User: The target is a bacterial protein, Pathogenicity locus: MPFSKEEKEALIELKGVGPTVIKRFEEIGIHSLEELKQYNAEDIAETVASMLNTTCWKNSPQAKSAINAAISLAKK

The starting nanobody, numbered sequentially along its chain: EVQLLESGGGEVQPGGSLRLSCAASGFTVSNAVNSWYRQAPGKQREWVSTILPSGRTSYAESVKGRFTISRDNAKNTLYLQMSSLRAEDTAVYYCATIVARLIGGRIVPIEYWGQGTLVTVKP

Co-folded model of the target and the binder:
């Protein structure tokens, strides 16, 4: 199940957080801000690497910055 | 074929404990993202807990300190140990998994759900 319309609209406003970032969250089972706030960026990047066989997020300061912005939004 | 079979639901008094099980087949639980969700009558399904492939666990604020997610890799089974149960924990509990499948040379994450098991905490 995807993030709600309201949650997606809030996320997309963040720098570096586009449809691809939101899709990656959903692909590893994060579908709400309640879920997202429970993780750090390293947990998310590592899970993407192990499940989706891509290290782009694990090795990207830009990706980690975007993930951290999303987590900070979720904690508000 | 992926299957998730939940068990362990039932009636319990406030303050009681139950352990829910989710027997998995068709994939290896340690390679997937495994979660518990619940749905109370008349409410939307809500996330309860997740265990990542790394073994890292996370919990909704409403259950932290009372529920523990775990897995037994030898039995390919996911668990939710529930304690200090309250009336508001009454719900149908579902296990769900995201499994990465190789389809046509591409890795495709697919979400699977169990049938649910009812937990009733008497008022």
């Amino acid at each position: 199940m995807p993030f709600s319309k309201e949650e997606k609209e809030a996320l997309i406003e963040l720098k570096g957080v586009g449809p691809t970032v939101i899709k990656r969250f959903e692909e590893i089972g994060i579908h709400s801000l309640e879920e997202l706030k429970q993780y750090n960026a390293e947990d998310i990047a590592e899970t993407v690497a192990s499940m989706l066989n891509t290290t782009c997020w694990k090795n990207s300061p830009q990706a980690k910055s975007a993930i951290n912005a999303a987590i900070s939004l979720a904690k508000k | 074929e992926v299957q998730l079979l939940e068990s362990g639901g039932g009636e319990v008094q406030p303050g009681g404990s139950l352990r829910l099980s989710c027997a998995a087949s068709g994939f290896t639980v340690s390679n997937a993202v495994n979660s518990w969700y619940r749905q109370a009558p008349g409410k939307q399904r809500e996330w309860v807990s997740t265990i990542l492939p790394s073994g890292r666990t996370s919990y909704a604020e409403s259950v932290k300190g009372r529920f523990t997610i775990s897995r037994d890799n030898a039995k390919n089974t996911l668990y939710l140990q529930m304690s200090s149960l309250r009336a508001e924990d009454t719900a149908v509990y579902y296990c769900a998994t995201i499994v990465a499948r190789l389809i046509g040379g591409r890795i495709v994450p697919i979400e699977y759900w169990g049938q649910g098991t009812l937990v009733t905490v008497k008022p």

Advisor: All structures and binding effects here are predicted rather than measured.

User: The first step puts isoleucine in place of Thr50 in CDR2, which grazes target Tyr39, and valine in place of Ile98 in CDR3, which rests against target Gly29 and Met51. Does binding improve?

Advisor: No, predicted binding declines sharply, and no reliable complex emerges. Isoleucine may crowd Tyr39, but the two mutations' effects cannot be separated.

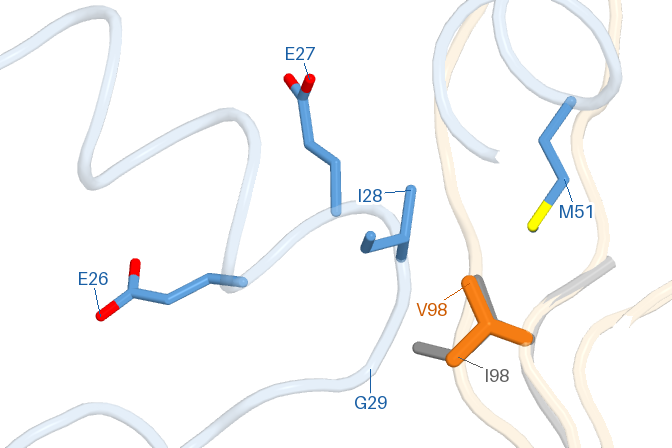
Valine (orange) in place of Ile98 (gray), with target Gly29 and Met51 (blue). These views use one predicted model apiece and draw its polar contacts as dashes; the text counts only contacts that most of the models share.

User: In CDR2, Pro53 touches target Met51, and Tyr59 skims target Gln38. Are tyrosine in place of Pro53 and leucine in place of Tyr59 likely to strengthen binding?

Advisor: No, they probably weaken it greatly. Tyr53 reaches target Thr47, Ser50 and Met51, and Leu59's backbone hydrogen-bonds to Gln38. However, framework Trp47 and Lys64 lose Gln38, which may outweigh the gains.

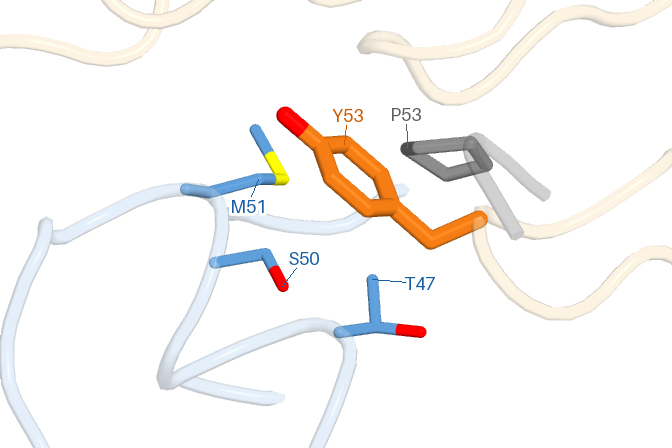
Tyrosine in place of Pro53, with target Thr47, Ser50 and Met51.

User: Is isoleucine in place of Pro53 alone, against target Met51, expected to increase affinity?

Advisor: No, a decrease is expected. Isoleucine keeps Met51 and adds target Ser50, but binder Glu61 loses its backbone hydrogen bond to target Glu34. Proline's rigid ring may help shape the loop.

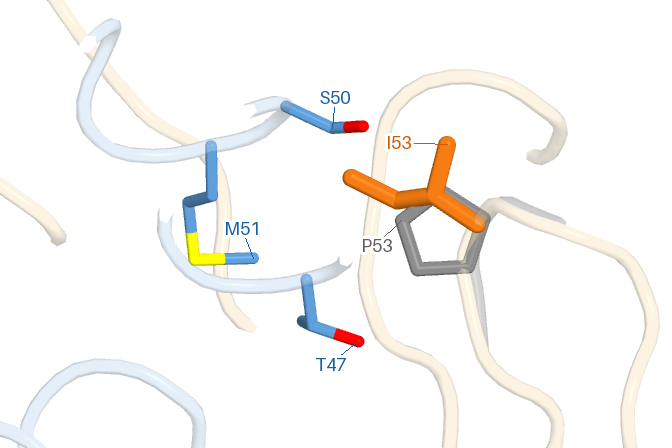
Isoleucine in place of Pro53, with target Ser50 and Met51.

User: CDR2's Arg56 forms a salt bridge with target Asp43. Should leucine in place of Arg56 be avoided, paired with valine in place of Ile98, beside target Gly29 and Met51?

Advisor: Not necessarily; the pair is predicted to be neutral, so the parent stays. Leu56 touches target Tyr39 and Asp43, while Val98 keeps only Met51. New packing may offset the lost bridge.

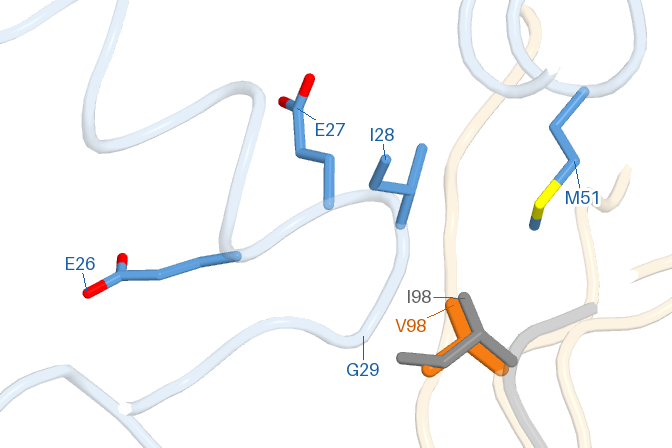
Valine in place of Ile98, with target Gly29 and Met51.

User: Does arginine in place of Ile98, at that same Gly29 and Met51 patch, improve on the parent?

Advisor: No, modelled binding declines. Arginine retains Gly29, but both it and binder Pro53 lose target Met51. A long, charged side chain probably suits this methionine poorly.

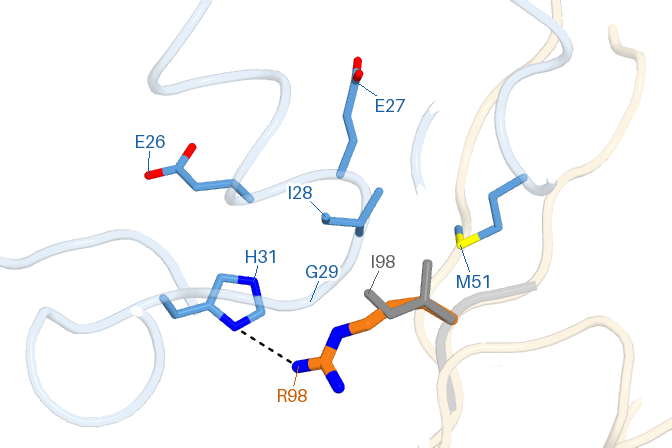
Arginine in place of Ile98, with target Gly29, His31 and Met51.

User: CDR1's Val33 meets target Ile28 and Met51, and CDR2's Leu52 leans on target Tyr39. Are methionine in place of Val33 and asparagine in place of Leu52 likely to help?

Advisor: No, binding is predicted to be far weaker, with no dependable placement of the nanobody. Methionine could be too long, or asparagine too polar.

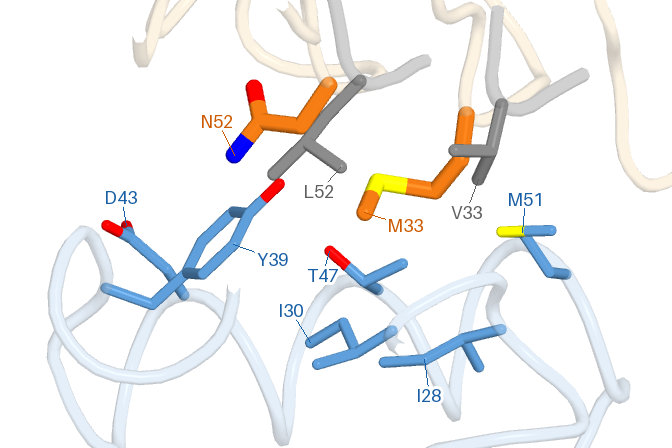
Methionine in place of Val33 and asparagine in place of Leu52, with target Ile28, Tyr39 and Met51.

User: Is serine in place of Ile98, next to target Gly29 and Met51, expected to raise affinity?

Advisor: No, a fall is expected. Serine hydrogen-bonds to the backbone of target Glu27, but Met51 again loses contact with binder positions 53 and 98. Together with the arginine result, this suggests position 98 needs a nonpolar side chain.

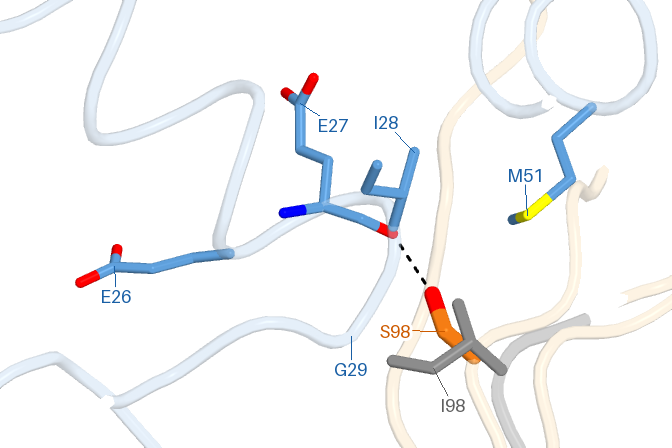
Serine in place of Ile98, with target Glu27, Gly29 and Met51.

User: CDR3's Pro109 sits against target Glu27 and Leu52. Should glutamate in place of Pro109 be avoided?

Advisor: Yes, computed binding drops steeply, and the binding arrangement becomes uncertain. A negative charge plausibly repels Glu27 and sits badly against the target's leucine.

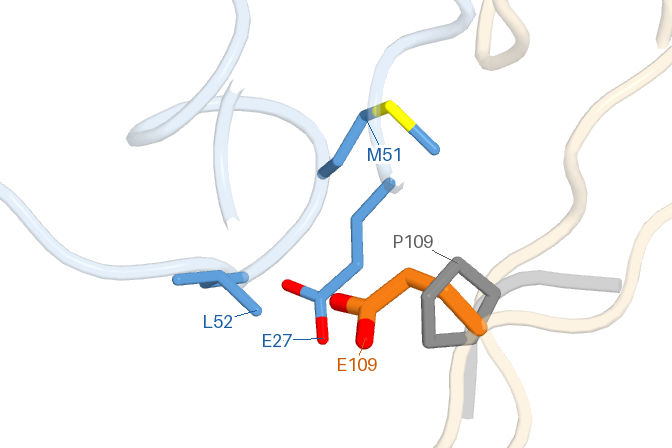
Glutamate in place of Pro109, with target Glu27, Met51 and Leu52.

User: CDR2's Ser58 touches target Gln38 and hydrogen-bonds to target Tyr39. Does binding improve with glycine in place of Ser58, plus leucine in place of Arg56, the partner of target Asp43?

Advisor: No, predicted binding is on a par, and the parent remains. Leu56 touches Asp43 without a salt bridge, and Gly58 makes little contact. A new hydrogen bond from binder Tyr59's backbone to Gln38 may compensate.

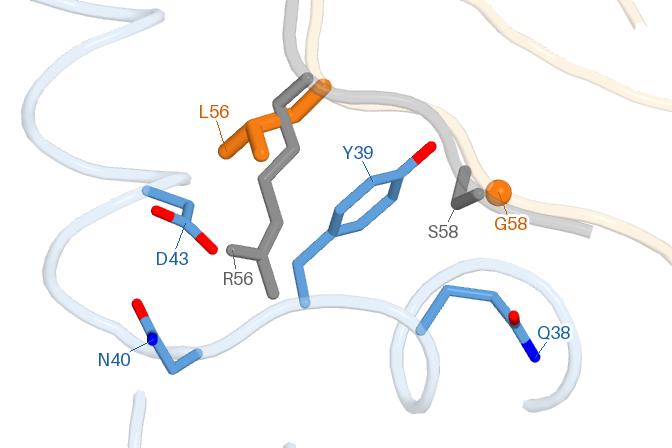
Leucine in place of Arg56 and glycine in place of Ser58, with target Gln38, Tyr39 and Asp43.

User: CDR2's Ser54 has no lasting contact with the target. Is asparagine in place of Ser54 likely to strengthen binding?

Advisor: Yes, stronger binding is predicted, and this becomes the parent. Asn54 hydrogen-bonds to target Asp43 and Glu46. Its longer amide side chain apparently reaches acidic groups on the helix that serine cannot.

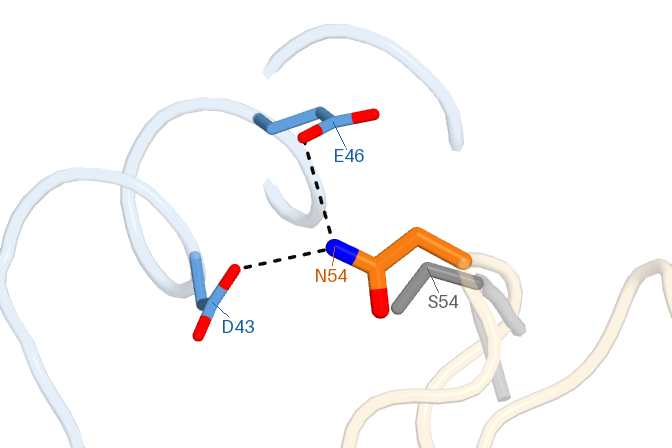
Asparagine in place of Ser54, with target Asp43 and Glu46.

User: Binder Leu52 now touches target Tyr39 and Asp43, and Arg56 still pairs with Asp43. Are tryptophan in place of Leu52 and asparagine in place of Arg56 expected to increase affinity?

Advisor: No, a large decrease is expected, with no trustworthy model of the complex. Earlier steps tolerate losing the salt bridge, so tryptophan's bulk is the likelier cause, though neither mutation is isolated.

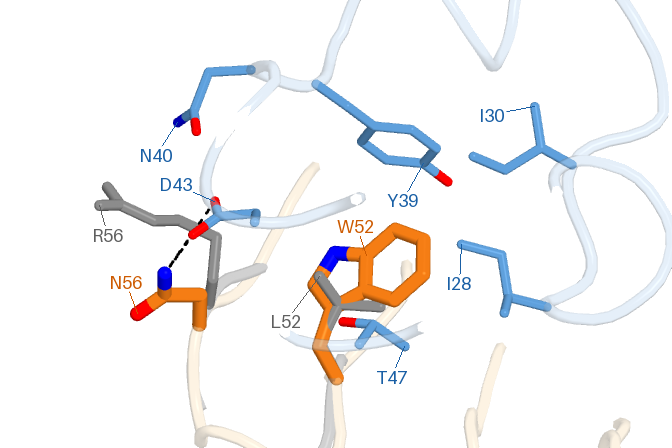
Tryptophan in place of Leu52 and asparagine in place of Arg56, with target Tyr39, Asp43 and Thr47.

User: Binder Ser58 now hydrogen-bonds to target Gln38's backbone and touches Tyr39, while CDR3's Glu111 brushes target His31. Should alanine in place of Ser58 with arginine in place of Glu111 be avoided?

Advisor: No, the pair boosts predicted binding and is carried forward. Ala58 still meets Gln38 and Tyr39, Arg111 only grazes target Gly29, and framework Trp47 shifts onto target His31 and Glu34. These contacts don't clearly explain the gain, though reversing a negative charge may suit this acidic surface.

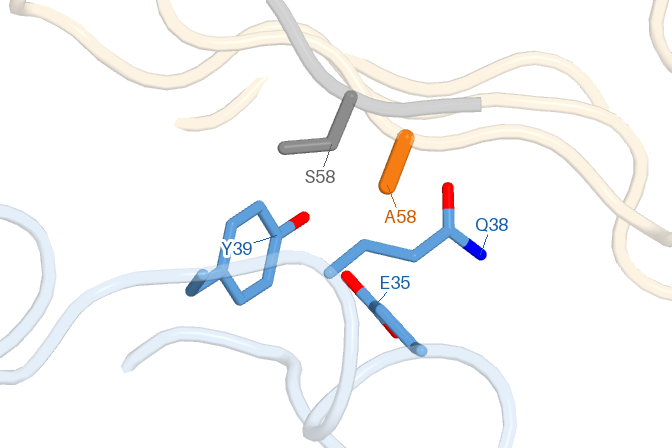
Alanine in place of Ser58, with target Glu35, Gln38 and Tyr39.

User: Next come tyrosine in place of Ala58, against target Gln38 and Tyr39, and leucine in place of Pro109, against target Glu27 and Leu52. Does binding improve over the parent?

Advisor: Yes, modelled binding improves, and both mutations are kept. Each retains those contacts. Tyr58 adds hydrogen bonds to target Asp43 and the Asn40 backbone, while Leu109 adds target Met51. Either tyrosine's reach or leucine's extra nonpolar surface could be responsible, or both.

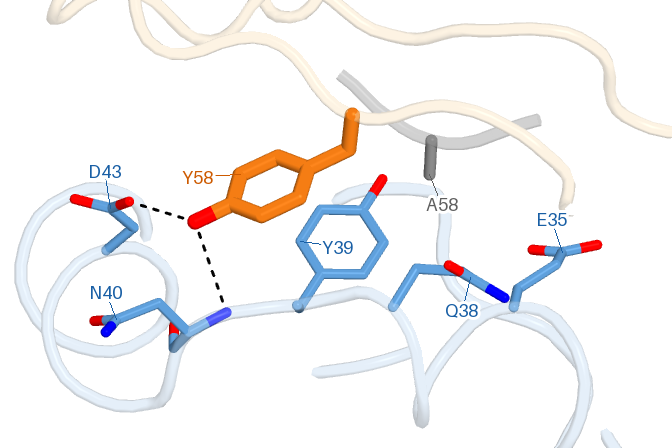
Tyrosine in place of Ala58, with target Gln38, Tyr39, Asn40 and Asp43.

User: Is lysine in place of Tyr58, which spans target Gln38, Tyr39, Asn40 and Asp43, likely to strengthen binding?

Advisor: No, it is predicted to weaken binding greatly. Lysine forms a salt bridge with Asp43, but the Asn40 hydrogen bond disappears, as do those from binder Asn54 to Asp43 and binder Thr50 to Tyr39. One charge pair seemingly cannot replace that network.

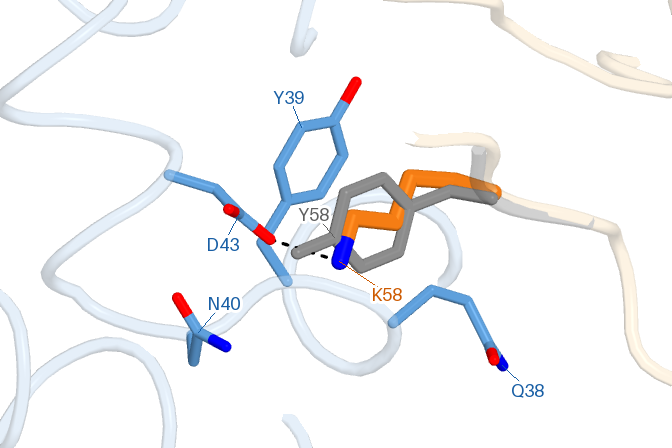
Lysine in place of Tyr58, with target Tyr39, Asn40 and Asp43.

User: In the parent, Arg111 hydrogen-bonds to target His31. Is serine in place of Arg111 expected to increase affinity?

Advisor: No, little change is expected, so arginine stays. Serine makes no persistent contact, suggesting that the His31 bond contributes little.

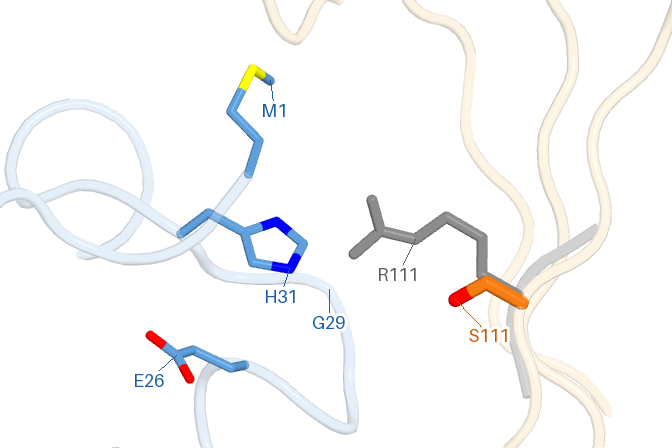
Serine in place of Arg111, with target Gly29 and His31.

User: Binder Pro53 still touches target Met51, and Tyr58 bonds to target Asn40 and Asp43. Should isoleucine in place of Pro53 with asparagine in place of Tyr58 be avoided?

Advisor: Yes, predicted binding drops. Ile53 keeps Met51, but Asn58 touches only target Gln38 and Tyr39, losing both hydrogen bonds. Both mutations may contribute, since the isoleucine alone is unfavorable in an earlier parent.

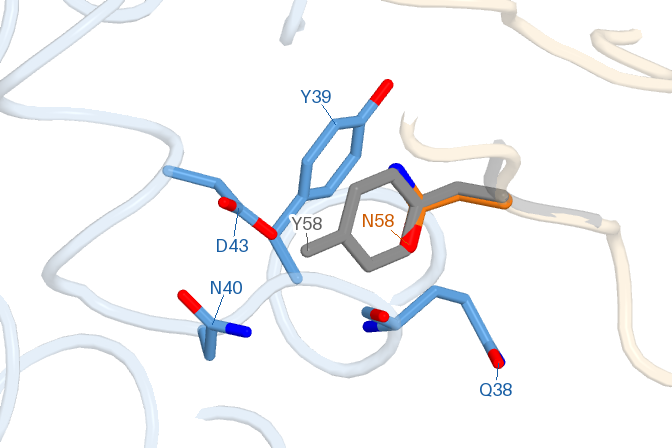
Asparagine in place of Tyr58, with target Gln38, Tyr39, Asn40 and Asp43.

User: Which design is best overall?

Advisor: The one carrying Asn54, Tyr58, Leu109 and Arg111, predicted to bind far better than the starting nanobody: EVQLLESGGGEVQPGGSLRLSCAASGFTVSNAVNSWYRQAPGKQREWVSTILPNGRTYYAESVKGRFTISRDNAKNTLYLQMSSLRAEDTAVYYCATIVARLIGGRIVLIRYWGQGTLVTVKP

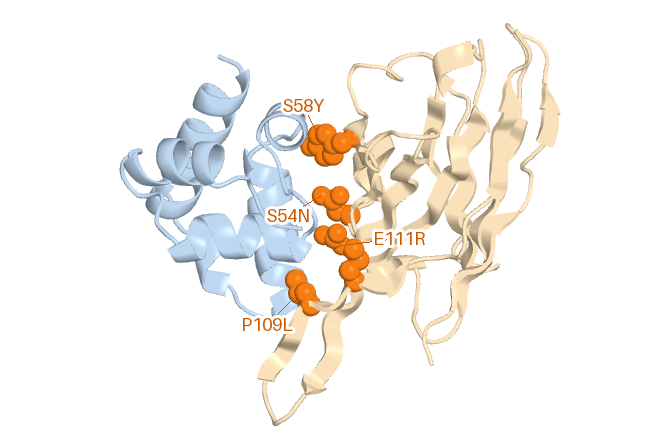
The final complex, with the target pale blue, the binder pale orange and the changed side chains as orange spheres.

User: What does this target want from a binder?

Advisor: The predictions favor hydrogen-bond donors facing the target's acidic helix: Asn54 for target Asp43 and Glu46, and Tyr58 for Asp43 and the Asn40 backbone. Beside them, binder Trp47, Thr50 and Leu52 surround target Tyr39.

They also favor moderately sized nonpolar side chains over target Ile28, Met51 and Leu52, supplied by binder Val33, Pro53, Ile98, Ile107 and Leu109. Binder positions 56 and 111 appear more tolerant.

They disfavor arginine or serine at binder position 98, glutamate at 109, lysine at 58 and isoleucine at 53. Larger residues at 33, 50 and 52 look risky too, although that evidence comes only from paired mutations.